Mutating a nanobody against a filarial CULT domain

The nanobody covered a patch of loops and strands on a CULT domain-containing protein from Filarioidea. One side of the patch was a protruding loop, and the other a largely aromatic surface edged by an aspartate. All structures and binding outcomes here were predicted by computation, and none was measured.

Target sequence: MLVGGARSGSWSGSRAKGGDVVSSNILIDIQVYHRYMYLLWLMCYVVLTVPAGSMTLLCRNCGHSIVKGSALTNEKSAKAIRSYNMSILGRNQLVQVFENAVPEKFDVITASTAELELTGKSHIADTWWPNYEWTVCICPRCGFHLGWSFQSGNIQAKVHKSFVGLVLDYLISEGYVNVMTWVPQFGDG

Starting nanobody: QVQLQESGGGVVGPGGSLRLACAFSGRLSSNYRMAWFRQTPGEERDFVAAIDWSGSRTSYGDFVEGRFTITRDNAKNTVNLQMNFLKPEDTADYYCAAADQYSPSGSPRYWGQGTQVTVSS

Structure prediction before any mutation:
């Protein structure tokens, strides 16, 4: 009979179920403990053998390496409708949310450089970063749209600045892919 | 040069229906989404509806509440907005627009001249 009483209902405290459950729990706890410790050992081993500084974000469509964690930057824009911080490749990274005119929302991160192919001409029209020209960027392997290159048009300041904006949902971390092939996913996304 | 021209605006009683059409000419790539916006004097334009090049993905502003339907006819280069159960609050200038889905900008690239919709008793 299904017993719902372990949570909020009354248990019959006079039954011997407690004794049988304790005996079964001891054996189950030992087996679960051994398996749990083995899984923890595997996770520790995997973490120790993967250098954090070498990890990259990959194109979610084809797996091509796009950007190293060391290239990630925090180029702020007043046009973002909201922002939040997220751990990306072990770095605390600003993620900014924008809405285009379609409308469609994008969670965008920035980088100083990335392995991207620029497509088409640069444009000056209104953008999320004013006073920057922009060009569409695609994955050089599969052609999937990943973001934009932005370049400053302000020659008078004698500061030539460029960066890329990348759509976070179009990328996947190299470490996440490696863990998926060896261990169950732990649910934090 | 891309040009957008709205038609079908007019005066209608509450609960009535209107069908707006937007004819577009010139070259628009499949990157573009077609959309409707509306504006009352002194206010910013409000998003009404959008449809992708294939016609399979649509979106609507919250105030639409299932009353409007956007469709497109690629053979005629038109986008239509069927507006049902119109309320006085729907009185506005309605604008057709085209937005490049890859542009990192909150503004559509192309706008029509607008067509007036008036819902009055």
């Amino acid at each position: 009979m299904l017993v719902g009483g372990a949570r909020s209902g009354s248990w019959s405290g006079s039954r011997a179920k407690g004794g049988d459950v304790v005996s079964s729990n001891i054996l189950i706890d030992i087996q679960v403990y051994h398996r749990y410790m083995y899984l923890l050992w595997l996770m520790c081993y995997v973490v120790l053998t993967v250098p954090a500084g070498s990890m990259t974000l990959l194109c979610r469509n084809c797996g091509h390496s796009i950007v190293k964690g060391s290239a990630l930057t925090n180029e702020k824009s007043a046009k973002a409708i909201r922002s939040y911080n997220m751990s990306i490749l072990g770095r605390n990274q600003l993620v900014q949310v924008f809405e285009n005119a379609v409308p469609e929302k994008f969670d965008v991160i920035t980088a100083s450089t990335a392995e991207l192919e620029l497509t088409g001409k640069s444009h000056i029209a209104d953008t999320w970063w004013p006073n920057y020209e922009w060009t569409v960027c695609i994955c050089p392997r599969c052609g999937f749209h990943l973001g934009w290159s932005f370049q400053s048009g302000n020659i008078q300041a004698k500061v030539h600045k460029s960066f890329v904006g990348l759509v976070l949902d179009y990328l996947i971390s190299e470490g996440y892919v490696n863990v998926m092939t060896w261990v169950p996913q732990f649910g934090d996304g | 040069q891309v040009q957008l021209q709205e038609s079908g605006g007019g005066v209608v009683g509450p609960g009535g229906s209107l069908r707006l059409a937007c004819a577009f000419s010139g070259r628009l790539s499949s990157n573009y989404r077609m959309a409707w916006f509306r504006q009352t004097p002194g206010e910013e334009r409000d998003f009404v509806a959008a449809i992708d090049w294939s016609g399979s993905r649509t979106s609507y502003g919250d105030f639409v509440e299932g009353r409007f339907t956007i469709t497109r006819d690629n053979a005629k280069n038109t986008v239509n907005l069927q507006m049902n159960f119109l309320k006085p609050e729907d009185t506005a200038d309605y604008y057709c627009a085209a937005a490049d889905q890859y542009s990192p900008s909150g503004s559509p690239r192309y706008w029509g001249q607008g067509t007036q919709v008036t819902v009055s008793s």

Numbering is sequential along each chain and follows no antibody scheme. At the start, the binder's R33 (CDR1), F47 (framework) and A99 (CDR3) lay against the target's A101–P103 stretch. Further along CDR3, the binder reached the target's D126, W128, W134, H145, W148 and F150. Each mutant was built on the running best and compared with it.

1. S103R changed a CDR3 serine that rested on the target's W134. The result was a predicted gain, and this mutant became the running best. The arginine kept the W134 contact and formed a salt bridge with the target's D126, while neighboring backbone hydrogen bonds rearranged. A long, positive side chain probably suited a spot with an aromatic ring beside an acid.

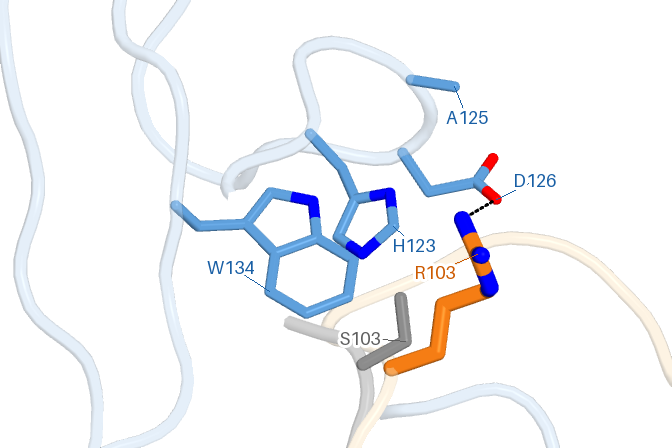
S103R beside the target's D126 and W134, with the old side chain gray, the new one orange and target residues blue. The close-ups each come from a single predicted structure, whose polar contacts are dashed; the text counts only contacts that most of the models share.

2. A50W, Y102L and G106S came together. In CDR2, A50 had grazed the target's V102; in CDR3, Y102 had lain against the target's H145 and bonded through its backbone to W148, and G106 had brushed A101 and D126. The combination was computed to be unfavorable. The tryptophan packed on the target's V102 and the leucine added V136, but the binder's R103 lost its salt bridge. No single mutation could be blamed.

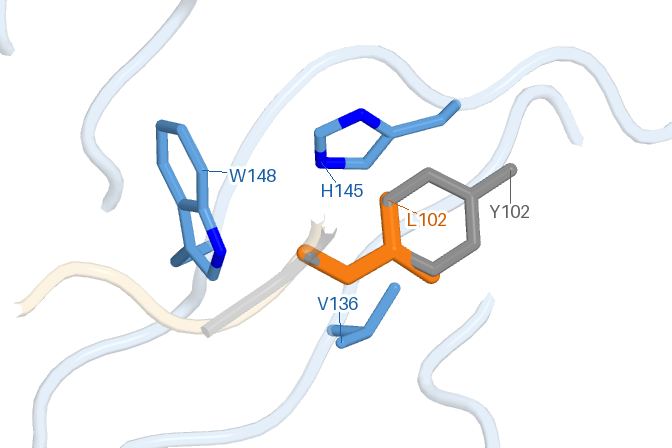
Y102L with the target's V136, H145 and W148.

3. G106S alone gave a side chain to the glycine near the target's A101 and D126. It was expected to hurt. The serine only skimmed the target's E99–A101 and W128, and two salt bridges disappeared, from the binder's R33 to E104 and from its R103 to D126. The serine may have nudged the loop, with little compensation in this background.

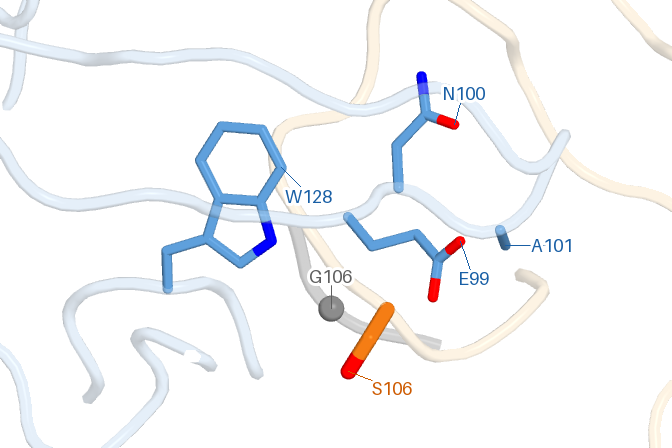
G106S near the target's E99, N100, A101 and W128, with the old binder laid onto the new pose.

4. Y102D, R103Y and S107P replaced the tyrosine on the target's H145, the arginine paired with D126 and a serine in faint contact with A101. The predicted loss was large. No reliable binding pose emerged, so there were no new contacts to interpret. Putting an acid in place of an aromatic ring, removing a positive charge and stiffening the backbone could each have contributed.

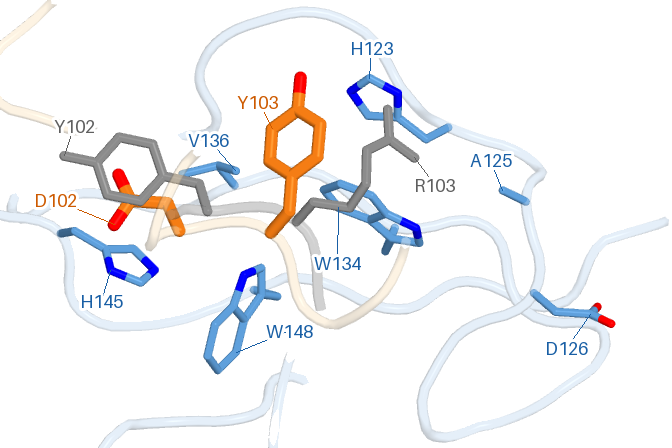
R103Y and Y102D with the target's D126, W134, H145 and W148.

5. P108S removed a CDR3 proline that leaned on the target's A101. This was predicted to destabilize the complex. The serine hydrogen-bonded to the target's D126 and the binder's R109 reached the backbone of A101, but the binder's S105 lost a bond to the D126 backbone. The new polar contacts apparently did not repay that loss and the missing ring.

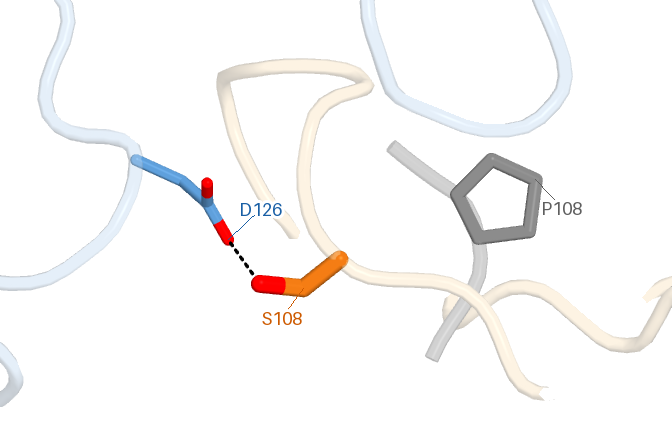
P108S and the target's D126, with the old binder laid onto the new pose.

6. P104M altered the CDR3 proline nestled against the target's W128, W134 and W148, whose backbone also bonded to W128. It was computed to be strongly unfavorable. Methionine touched more of the target, adding T127 and F150, yet the binder's A99 and P108 left the target's A101, and its S105 lost a backbone bond to D126. The compact, rigid proline had probably held CDR3 in a shape that served both sides of the site.

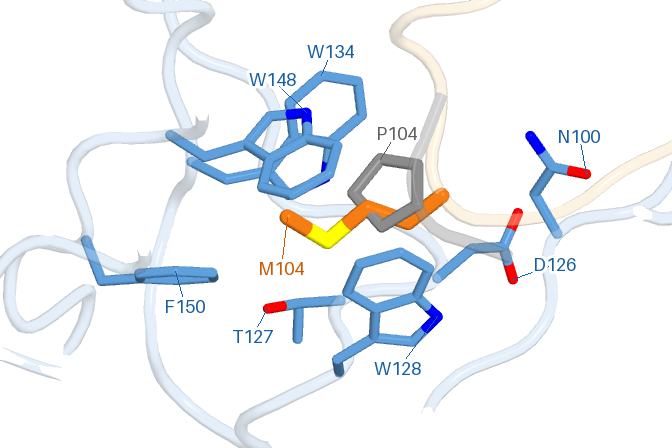
P104M among the target's T127, W128, W134, W148 and F150.

7. R33A, P104I and S105D changed three binder residues. R33 had packed on the target's V102 and paired with E104, P104 had sat among the tryptophans, and S105 had hydrogen-bonded to the D126 backbone. Together the mutations were expected to hurt badly. The pose shifted, and the alanine made no lasting contact. Isoleucine still reached the aromatic rings, while the new aspartate lay against the target's D126, where like charges may have repelled.

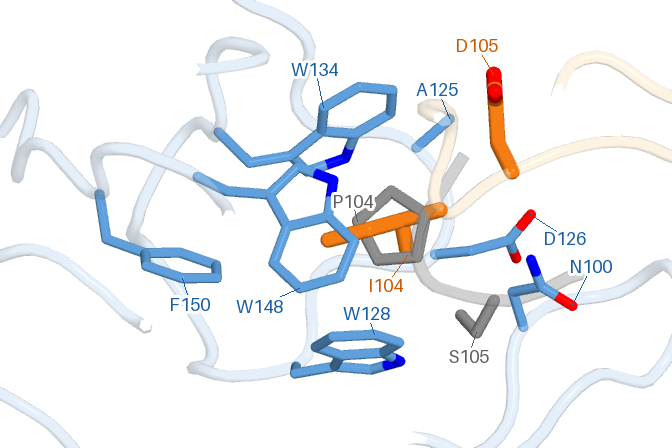
P104I and S105D with the target's A125, D126, W128, W134 and W148.

8. S105T added a methyl group to the serine whose side chain and backbone both bonded to the backbone of the target's D126. A predicted loss followed. Threonine kept the backbone-to-backbone bond and pressed on the target's D126 and W128, but the side-chain bond was gone. The extra bulk probably kept the hydroxyl from lining up.

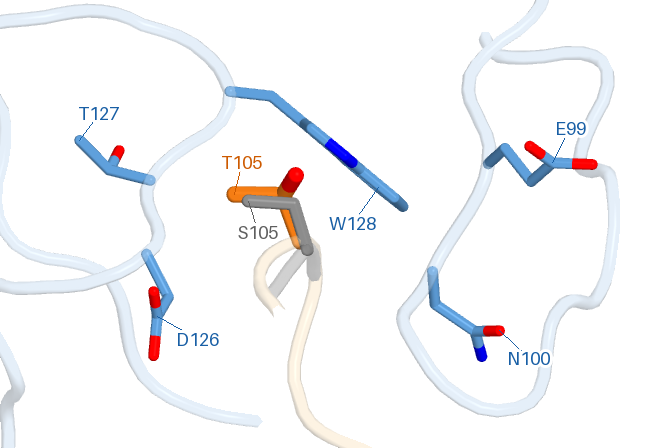
S105T near the target's D126, T127 and W128.

9. P104L put leucine in place of the proline lying on the target's W128, W134 and W148. It was predicted to destabilize the complex. Leucine also reached the target's T127 and F150, but its backbone bonded to A101 instead of W128, and the binder's A99 and S105 each gave up a contact. As with methionine, more hydrophobic surface seemed a poor exchange for proline's shape.

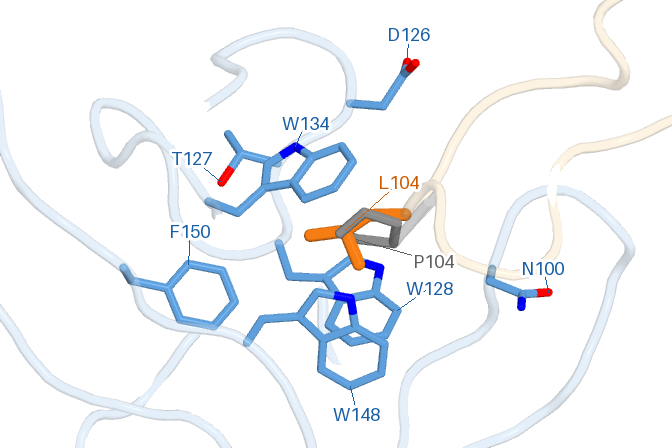
P104L among the target's T127, W128, W134, W148 and F150.

10. A35L, Y102D and R103P replaced a CDR1 alanine at the fringe of the target's V102, the tyrosine on H145 and the arginine spanning D126 and W134. The set was computed to be highly unfavorable. In a shifted pose, leucine met the target's V102 while the binder's R33 and A99 lost it. The aspartate made almost no contact, and the proline lay on the target's F106, W128 and W148. CDR3 had apparently lost its register, though the cause was not isolated.

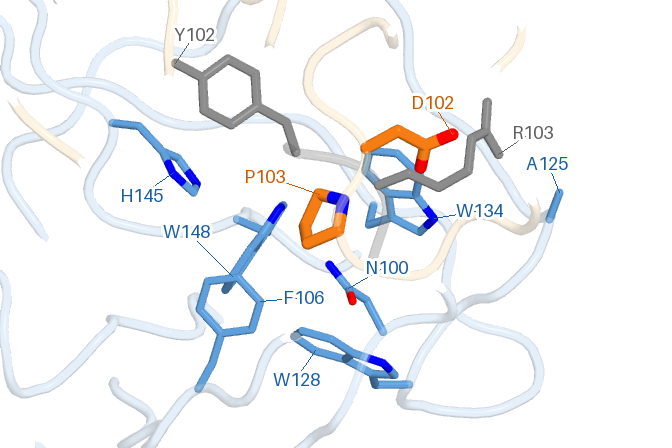
R103P and Y102D with the target's F106, W128, W134, H145 and W148.

11. Y102I, P104W and G106K changed the CDR3 residues facing the target's H145, its tryptophan cluster and A101, respectively. They were predicted to destabilize the complex severely. The modelling found no dependable pose. Crowding by the tryptophan or lysine was plausible, but no contacts were available to support it.

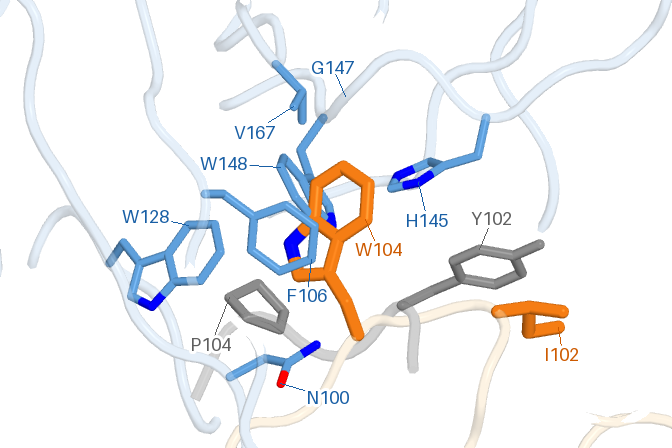
P104W and Y102I near the target's W128, H145 and W148, with the mutant laid onto the earlier design's pose.

12. R33N shortened and neutralized the CDR1 arginine that lay along the target's V102 and paired with E104. This single change brought a large predicted loss. Asparagine still touched the valine but no longer reached the glutamate, suggesting that arginine's length and charge both mattered.

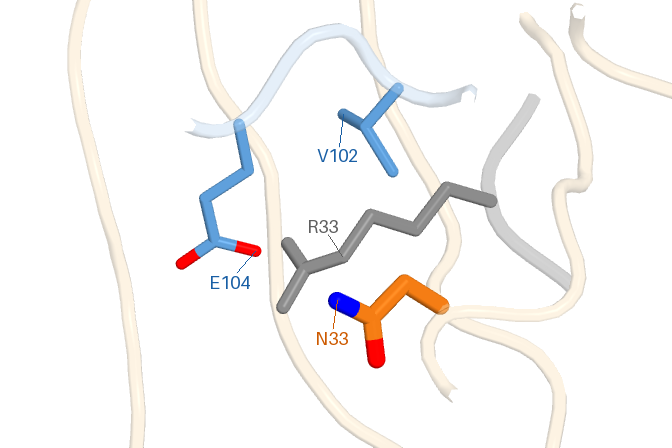
R33N with the target's V102 and E104.

13. A50W, now on its own, enlarged the CDR2 alanine that had scarcely reached the target's V102. It was expected to help, and the mutant became the running best. Tryptophan packed on the target's V102 and P103 and hydrogen-bonded to the P103 backbone. It probably filled spare room beside this nonpolar loop, with its ring NH supplying the bond. The predicted loss in mutant 2 had therefore likely depended on the accompanying mutations.

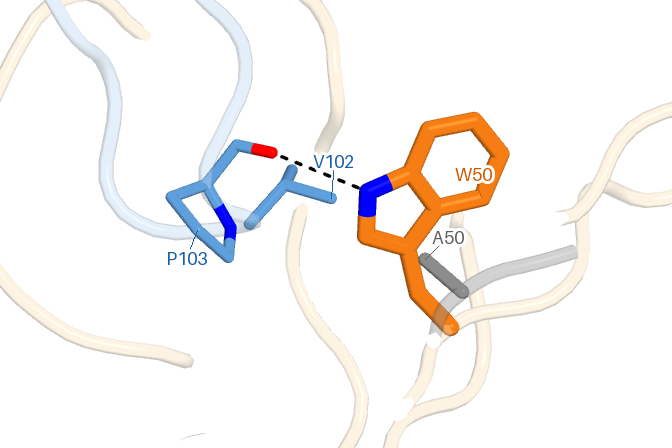
A50W with the target's V102 and P103.

14. Y102N, R103K and S105H replaced the CDR3 residues on the target's H145, on D126 and W134, and on the D126 backbone. The outcome was a large predicted loss. Asparagine hydrogen-bonded to the target's H145, lysine kept the salt bridge, and histidine packed on D126 and W128 without serine's side-chain bond. With so much retained, the contacts did not explain the size of the drop.

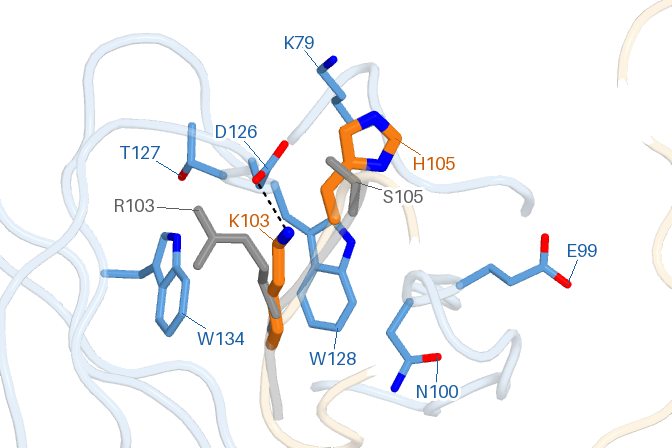
S105H and R103K with the target's D126, W128 and W134.

15. P108H replaced a proline that by now only grazed the target's A101. The change was computed to be unfavorable. Histidine made the same faint contact, so the interface offered no clear explanation.

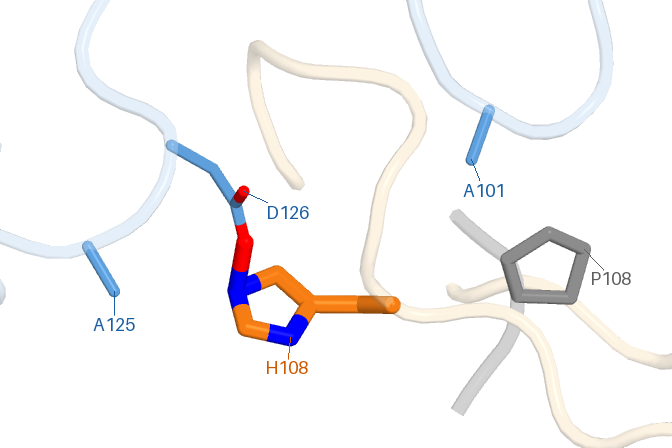
P108H near the target's A101, A125 and D126.

16. Q101E, G106S and P108H were combined in CDR3. Q101 had bonded through its backbone to the target's N100, G106 had brushed A101 and D126, and P108 had grazed A101. The trio was predicted to stabilize the complex and became the running best. Glutamate kept the backbone bond, while serine and histidine touched the target only lightly. The binder's A99 regained the target's A101, and its P104 added T127 and a backbone bond to W128, although salt bridges from the binder's R57 to E104 and R103 to D126 were lost. G106S and P108H had each been a predicted loss alone, and Q101E was never isolated, so the credit belonged to the combination, perhaps through a resettled loop.

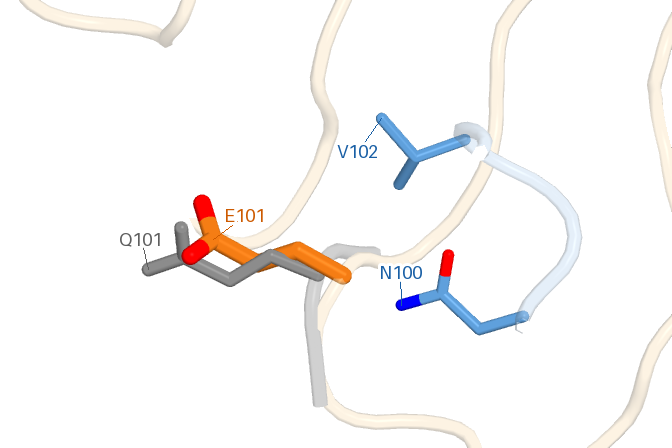
Q101E beside the target's N100 and V102.

The best design overall carried A50W, Q101E, S103R, G106S and P108H. It showed a large predicted gain over the start, with a confidently modelled interface.

Final nanobody: QVQLQESGGGVVGPGGSLRLACAFSGRLSSNYRMAWFRQTPGEERDFVAWIDWSGSRTSYGDFVEGRFTITRDNAKNTVNLQMNFLKPEDTADYYCAAADEYRPSSSHRYWGQGTQVTVSS

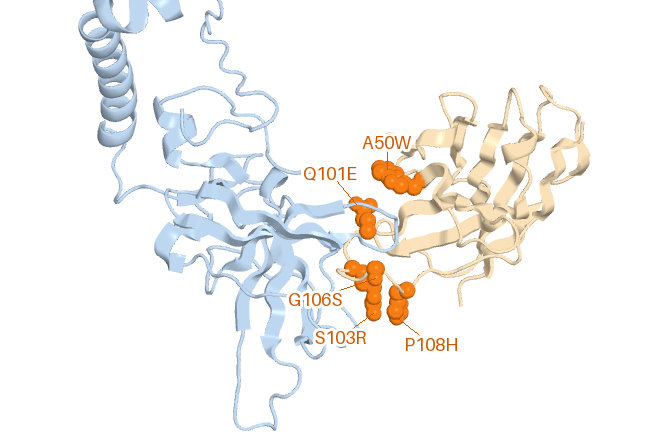
The final complex, with the target pale blue, the binder pale orange and side chains that differ from the start as orange spheres.

Against the target's V102–E104 loop, the predictions favored a long, positive arginine at binder position 33 and a tryptophan at 50, with the binder's F47 and A99 completing the packing. On the aromatic side, they favored a compact proline at 104 among the target's tryptophans and a small serine at 105 to bond to the D126 backbone. Arginine was preferred to serine at binder position 103, although only its packing on the target's W134 survived in the final model. The binder's Y102 stayed on the target's H145, but was only ever replaced alongside other residues. The predictions argued against shortening the binder's R33, enlarging its P104 or S105, or changing 106 or 108 singly. Extra contacts were a poor guide when they came at the cost of CDR3's existing fit.